A phenylalanine, set in a helix and flanked in sequence by a lysine and a glutamate, distinguishes this site on a DUF4430 domain-containing protein. The binder is a nanobody, and both chains are numbered sequentially. All structures and binding effects here are computed rather than observed.

Target: MRSSLFFALFSALVASVQSQSVKVTLEIDGKDFTGTIPITTGPRPVFDGTLCDAGSNSATPTTALVDASDKFEFNVQSHYDEALKDFIITAIDVDEADSAYQWNIYVNNALITNGGCHVAVTGGDQVKFALEPIQ

Starting nanobody: EVQLVESGGGLVQPGGSLTLSCAASGSGATIKVMAWYRQAPGKKRELVAEITRRGSTDYMDSVKGRFTISRDNAKNSVYLQMNSLRAEDTAVYYCAAQAIYGREITPPHWGQGTLVTVSS

Structure prediction before any mutation:
């Protein structure tokens, strides 16, 4: 049930995405689900329709993950965290976060602390989502 | 293991048309993404077009409006319709595929390539 709103958003987002898309390498490092995906990604709505653009009309780690999930047809689950003001990834395909493990996000080997929609990525960046013990 | 066989390359005059085909066989893995790359002498291999299993497409800028990628999921085949060919389209064209096998997104599988020459 998104026909009229989708048309308006689609037109604006298509123009923006085509001019601002970048190619990144996405690594998924789960316990059971893994892979490395070249992916073209740009600013876009994610999950509940929230625009994910780093506040600068940019591609982000989270847009790369969502675009890859569409491309390769795997599941991504998240919840919005009010303290972070961003989405926390709770599952990638079969690999779920729990009380012992969380999905960490890295850009060019640097751990992201601000949430995956708050960090801009550029062409050639390496983006990694890794399921790791909570420290 | 997925095996990819390209066909349809050849010599064509500027402004002409050509259709490349690529058939995937082997392993039984579900092929998620199929693509065409090309490599001209002395240049890096570059993505020309890609298509997902659900039909979503992406093209390099210089071929938009001239090339059309399509796929037949039942045959595990991908096609590249090339229209309004130019000399700069001369290259070896490679079919590529990625799948999910078990719980791994596979590295790209590559075909052997098919030569397209655009020349008077």

That phenylalanine, target F72, initially meets binder K32 and V33 of CDR1 and Q98, I100 and I105 of CDR3, while CDR2 forms salt bridges with target K71 and E73. Each candidate modifies the working design, the best nanobody so far, and is compared with it.

## Candidate 1: E104R

Put simply, E104R leaves predicted binding about as it was. Either side chain at this CDR3 position only grazes target T34, which may explain why reversing the charge matters little. The substitution is not kept.

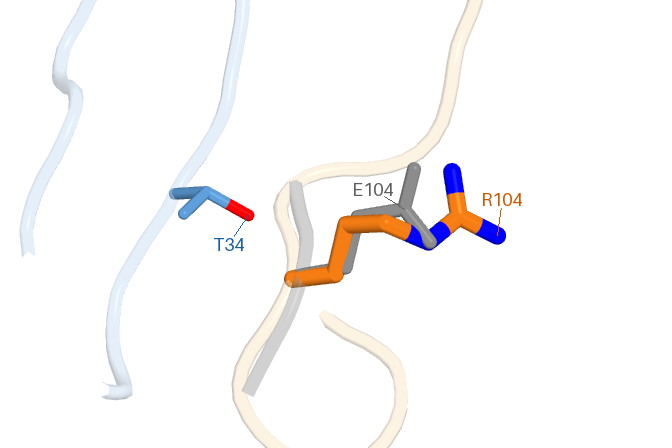
E104R beside target T34, with the old side chain gray, the new one orange and the target blue. The close-ups each come from a single predicted structure, whose polar contacts are dashed; the discussion ignores those that don't recur across predictions.

## Candidate 2: Q98S

With Q98S, the binder is expected to bind less tightly. Serine still meets target F72, but binder R103 stops resting against target D32. The shorter side chain may support CDR3 less well, and glutamine stays.

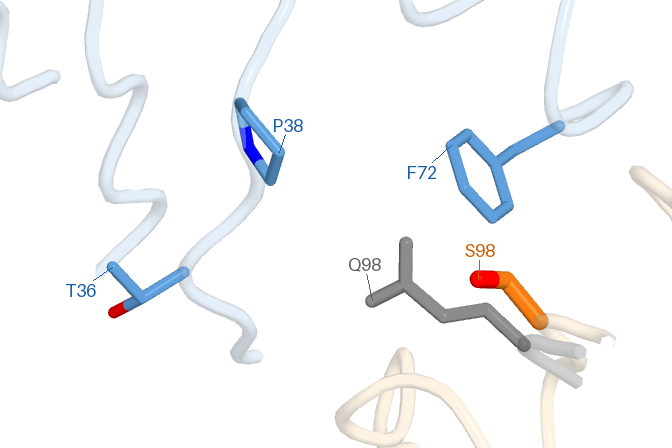
Q98S with target T36, P38 and F72.

## Candidate 3: I105L

Examined computationally, I105L looks like a downgrade. Leucine keeps isoleucine's contacts with target F33, I37, F72 and F74, and its backbone hydrogen bond to T34. These leave the loss unexplained, though isoleucine's branching may fit better.

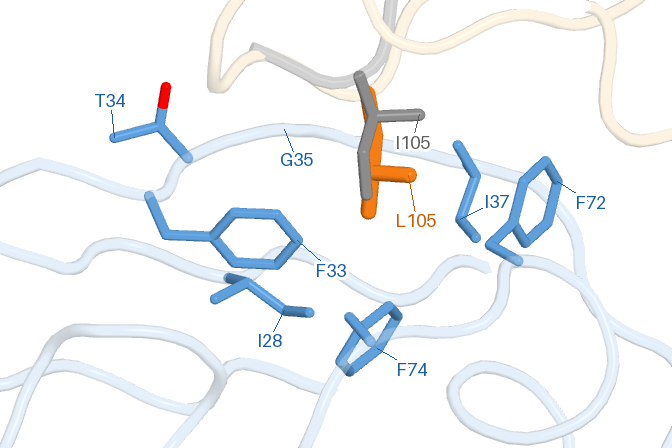
I105L among target F33, I37, F72 and F74.

## Candidate 4: I100W

The predicted affinity of I100W comes out far behind the working design's. Tryptophan keeps target F33 but trades F72 for F74 and D93, while binder P108 reaches target P38. The indole is probably too bulky to sit where isoleucine does.

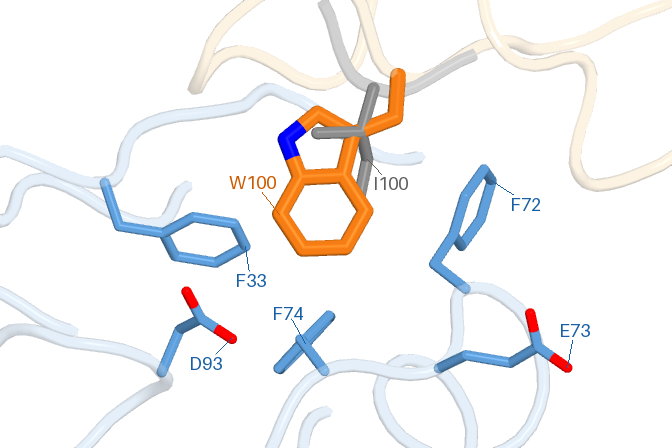
I100W with target F33, F72, F74 and D93.

## Candidate 5: I105E

The I105E variant is predicted to bind far more loosely, and no reliable arrangement of the complex emerges. Burying a carboxylate among the target's F33, I37, F72 and F74 would plausibly strip it of water without compensation.

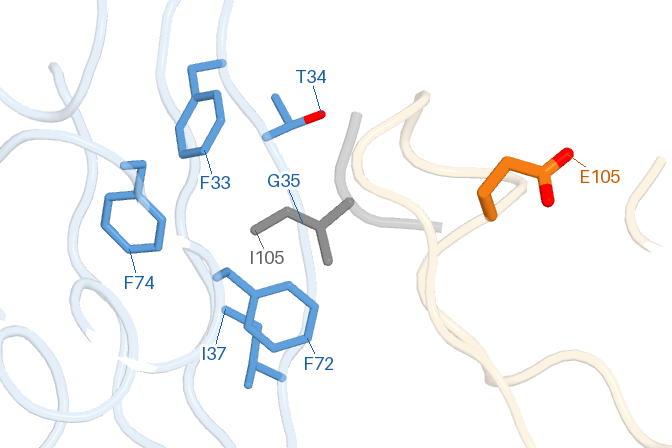
I105E laid onto the earlier design's pose, near target F33, I37, F72 and F74.

## Candidate 6: Q98L

In short, Q98L weakens the binder's modelled hold. Leucine lies against target F72 just as glutamine does. Since serine also falls short, the position may need glutamine's combination of reach and polarity.

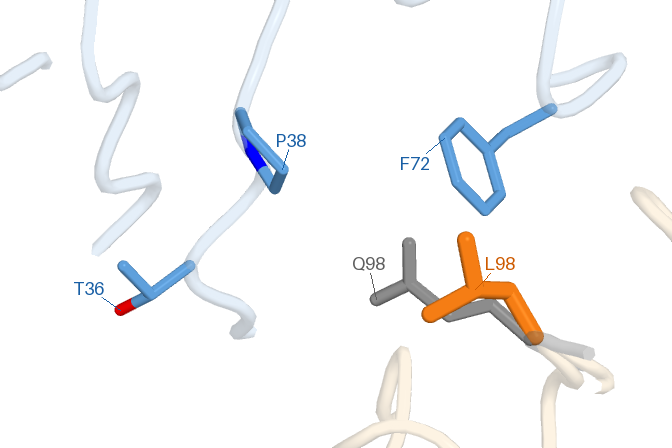
Q98L with target T36, P38 and F72.

## Candidate 7: K32V and V33F

With K32V and V33F, binding is expected to be much weaker, and the nanobody cannot be placed with confidence. Valine cannot reproduce K32's salt bridge to target E73, and phenylalanine may crowd target K71 and F72. Either could be responsible.

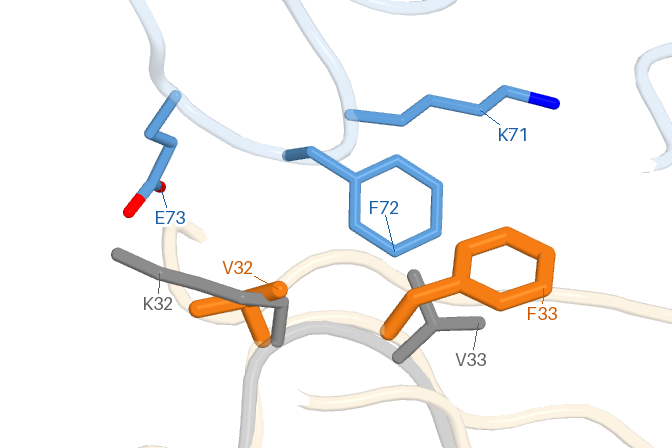
K32V and V33F beside target K71, F72 and E73.

## Candidate 8: Q98D and I105F

In silico, Q98D with I105F looks like a large downgrade. Both original residues touch target F72, whereas the variant has no dependable binding geometry. Added charge near that ring, excess bulk at position 105, or both may be the cause.

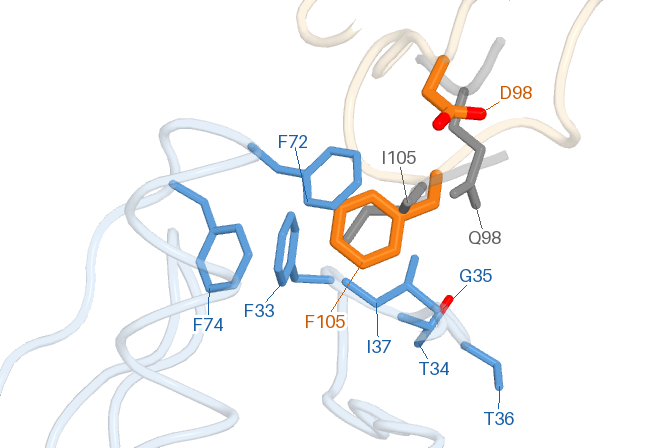
Q98D and I105F with target F33, I37, F72 and F74.

## Candidate 9: I105R

Set against the working design, I105R falls far behind in computed affinity. Isoleucine's hydrophobic contacts give way to an uncertain placement. Both charge signs fare badly here, suggesting that this patch of the target needs a nonpolar partner.

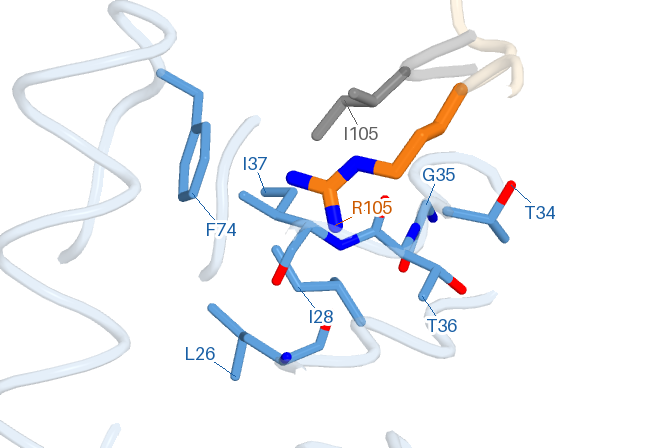
I105R laid onto the earlier design's pose, near target L26, I28, I37 and F74.

## Candidate 10: R53G and E104R

The variant carrying R53G and E104R is predicted to be a looser binder. Glycine gives up a CDR2 salt bridge to target E73, while position 104 still only brushes target T34. Because E104R alone is about neutral, the missing bridge is the likelier cause.

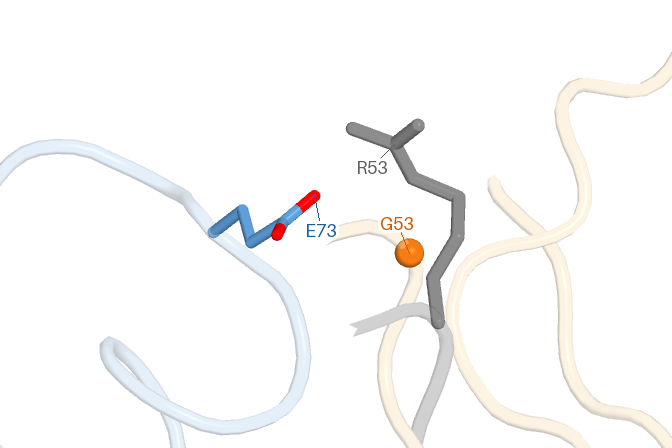
R53G beside target E73.

## Candidate 11: T52D and E104R

Put simply, T52D with E104R makes the binder stick more tightly in the prediction. Aspartate, like threonine, lies against target K71, and binder D58 gains a salt bridge to that lysine, while R104 remains peripheral. A more acidic CDR2 plausibly suits K71, although T52D is not tested alone. This pair enters the working design.

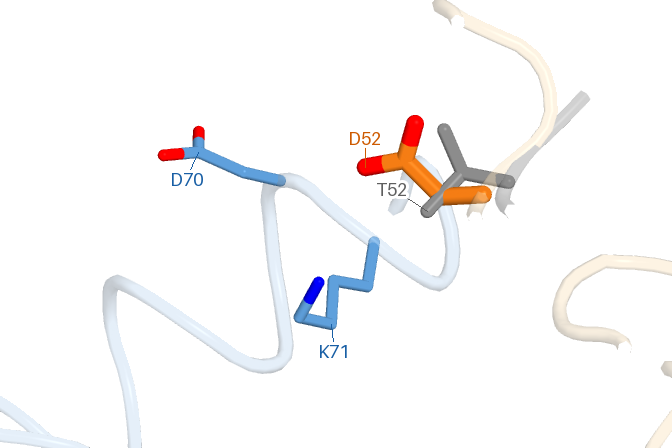
T52D with target D70 and K71.

## Candidate 12: R53G and R104E

With R53G and R104E, the binder is expected to bind far less tightly. Position 53 loses both its packing and its salt bridge with target E73, whereas position 104 skims target T34 as before. The contacts implicate R53G, though the reversion may contribute.

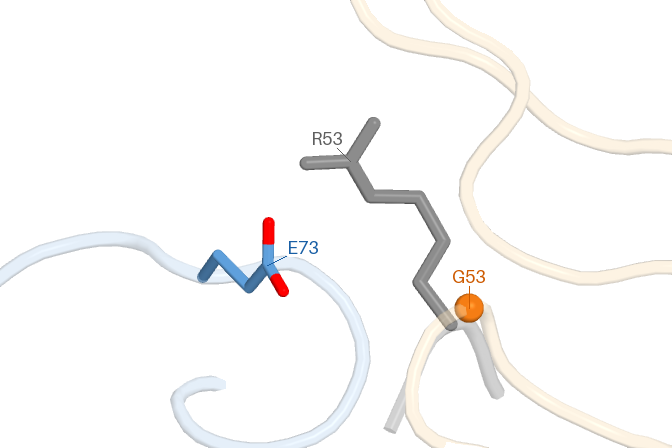
R53G near target E73.

## Candidate 13: K32V and Q98F

Modelled together, K32V and Q98F look like a major step down. Both still touch target F72, but the salt bridge to target E73 and Q98's hydrogen bond to the target T36 backbone, present in the working design, disappear. Binder D58 also loses its bridge to target K71. New packing, of binder F98 on target P38 and binder E50 on K71, apparently cannot compensate.

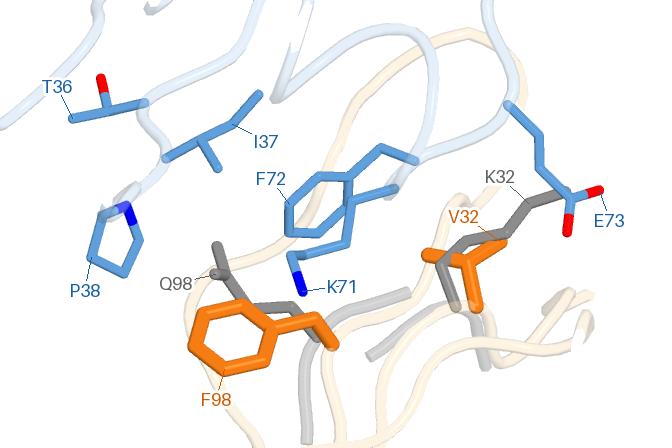
K32V and Q98F with target T36, P38, F72 and E73.

## Candidate 14: K32E and R54A

The predicted affinity of K32E with R54A trails far behind, and no trustworthy complex results. Beforehand, R54 only grazes target D70, while K32 pairs with target E73. Repulsion between the glutamates is a reasonable explanation, but the substitutions are not separated.

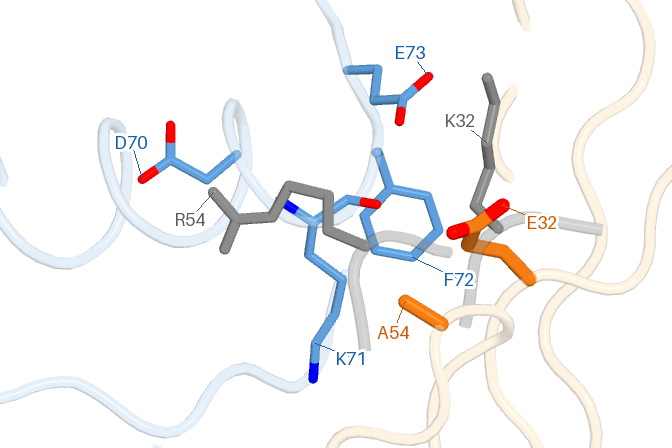
K32E and R54A with target D70, K71, F72 and E73.

## Candidate 15: R53I

The R53I variant is computed to bind much more loosely. Isoleucine scarcely reaches target E73, against which arginine both packs and pairs its charge. This single substitution agrees with the glycine variants in suggesting a need for a long, positive side chain.

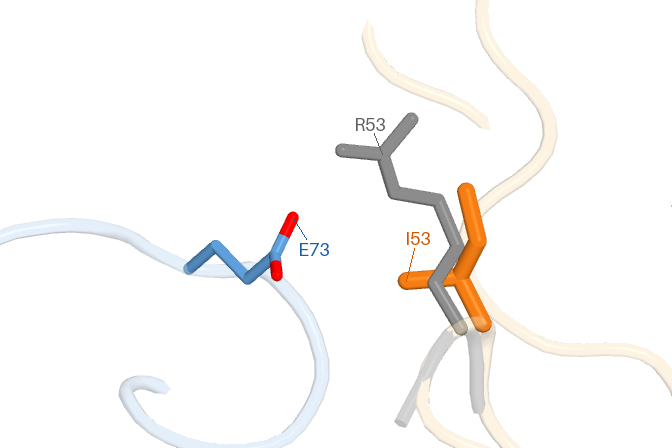
R53I beside target E73.

## Candidate 16: S56V and D58E

In short, S56V with D58E tightens predicted binding. Position 56 loses its faint contact with target K71, and position 58 exchanges its K71 salt bridge for a hydrogen bond to target T40. Glutamate's extra reach may help, but neither substitution can be credited alone. Both are carried forward.

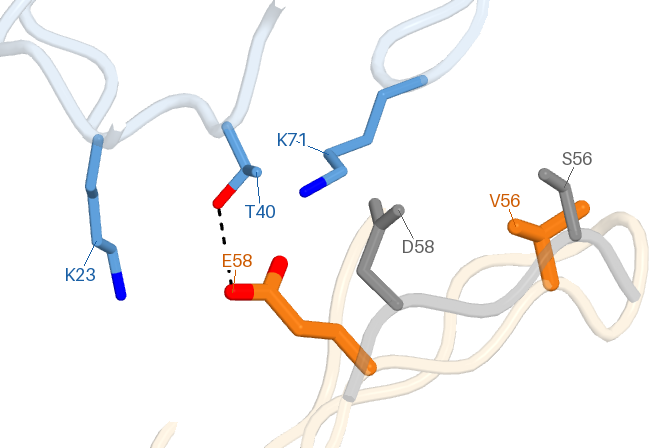
S56V and D58E with target K23, T40 and K71.

## Candidate 17: R103G

With R103G, the binder is expected to bind more tightly. Glycine surrenders the packing against target D32 and V94 and the D32 salt bridge, yet keeps the backbone hydrogen bond to target T34. Elsewhere, binder R54 and E58 gain salt bridges to target D70 and K23 respectively, and binder K32 settles against target E73, although Q98 loses its bond to target T36. A more flexible CDR3 may let the other loops seat better. The working design takes up the glycine.

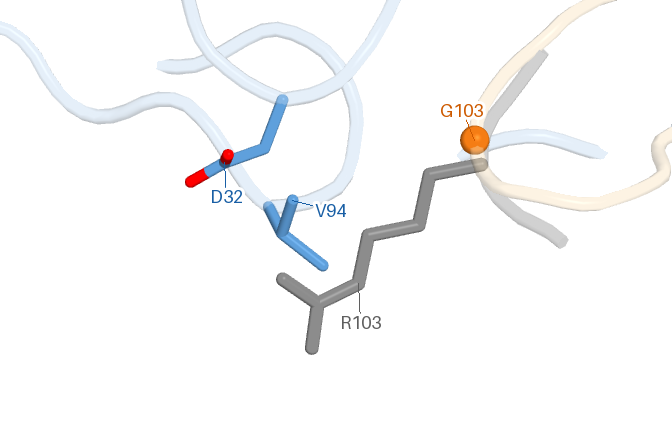
R103G with target D32 and V94.

## Candidate 18: D52T and G103R

Examined computationally, D52T with G103R looks like a severe downgrade. Threonine sits more fully against target K71, and arginine regains target D32 and V94 without the salt bridge. Meanwhile, binder K32 and R53 lose their packing on target E73, as R54 does on target D70. These losses seem to outweigh the gains, and neither reversion is kept.

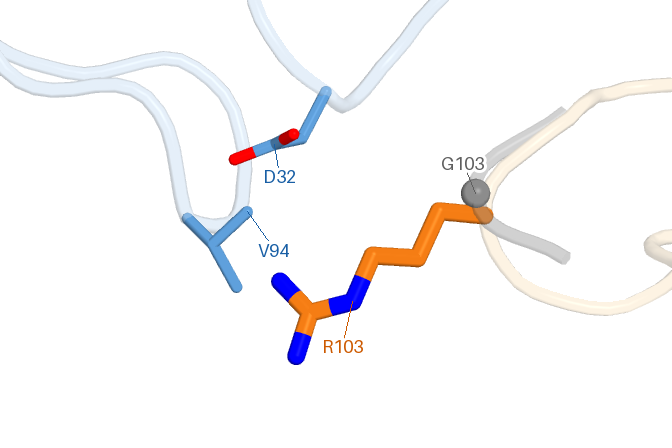
G103R with target D32 and V94.

## The resulting design and the target's preferences

Candidate 17 is the best overall. It carries T52D, S56V, D58E, R103G and E104R, has a confidently modelled interface, and is predicted to bind far better than the starting nanobody.

Final nanobody: EVQLVESGGGLVQPGGSLTLSCAASGSGATIKVMAWYRQAPGKKRELVAEIDRRGVTEYMDSVKGRFTISRDNAKNSVYLQMNSLRAEDTAVYYCAAQAIYGGRITPPHWGQGTLVTVSS

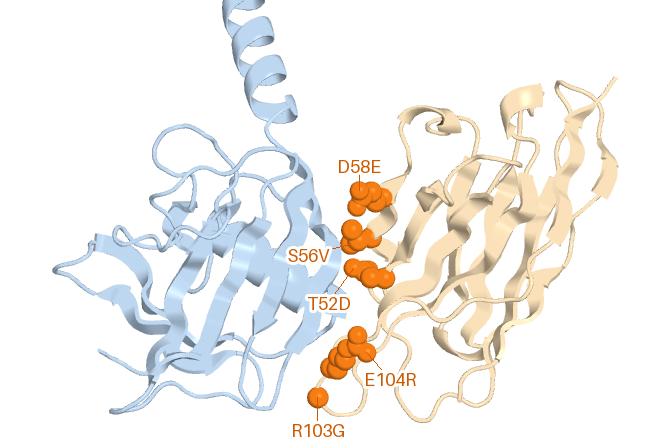
The final complex, with the target pale blue, the binder pale orange and side chains that differ from the start as orange spheres.

The predictions favor a closely fitted hydrophobic core, with binder I100 and I105 against target F33, F72 and F74, and V33 and Q98 beside F72. Binder positions 103 and 105 bond backbone to backbone with target T34, and glycine serves better than arginine at 103.

Around this core they favor complementary charges. Binder K32 and R53 face target E73, R54 faces D70, and the acidic E50 and E58 meet target K71 and K23. Support for binder D52, V56, E58 and R104 comes only from paired substitutions. The changes to avoid are charge or even leucine at 105, tryptophan at 100, replacement of Q98, and loss of the positive side chain at 53 and probably at 32.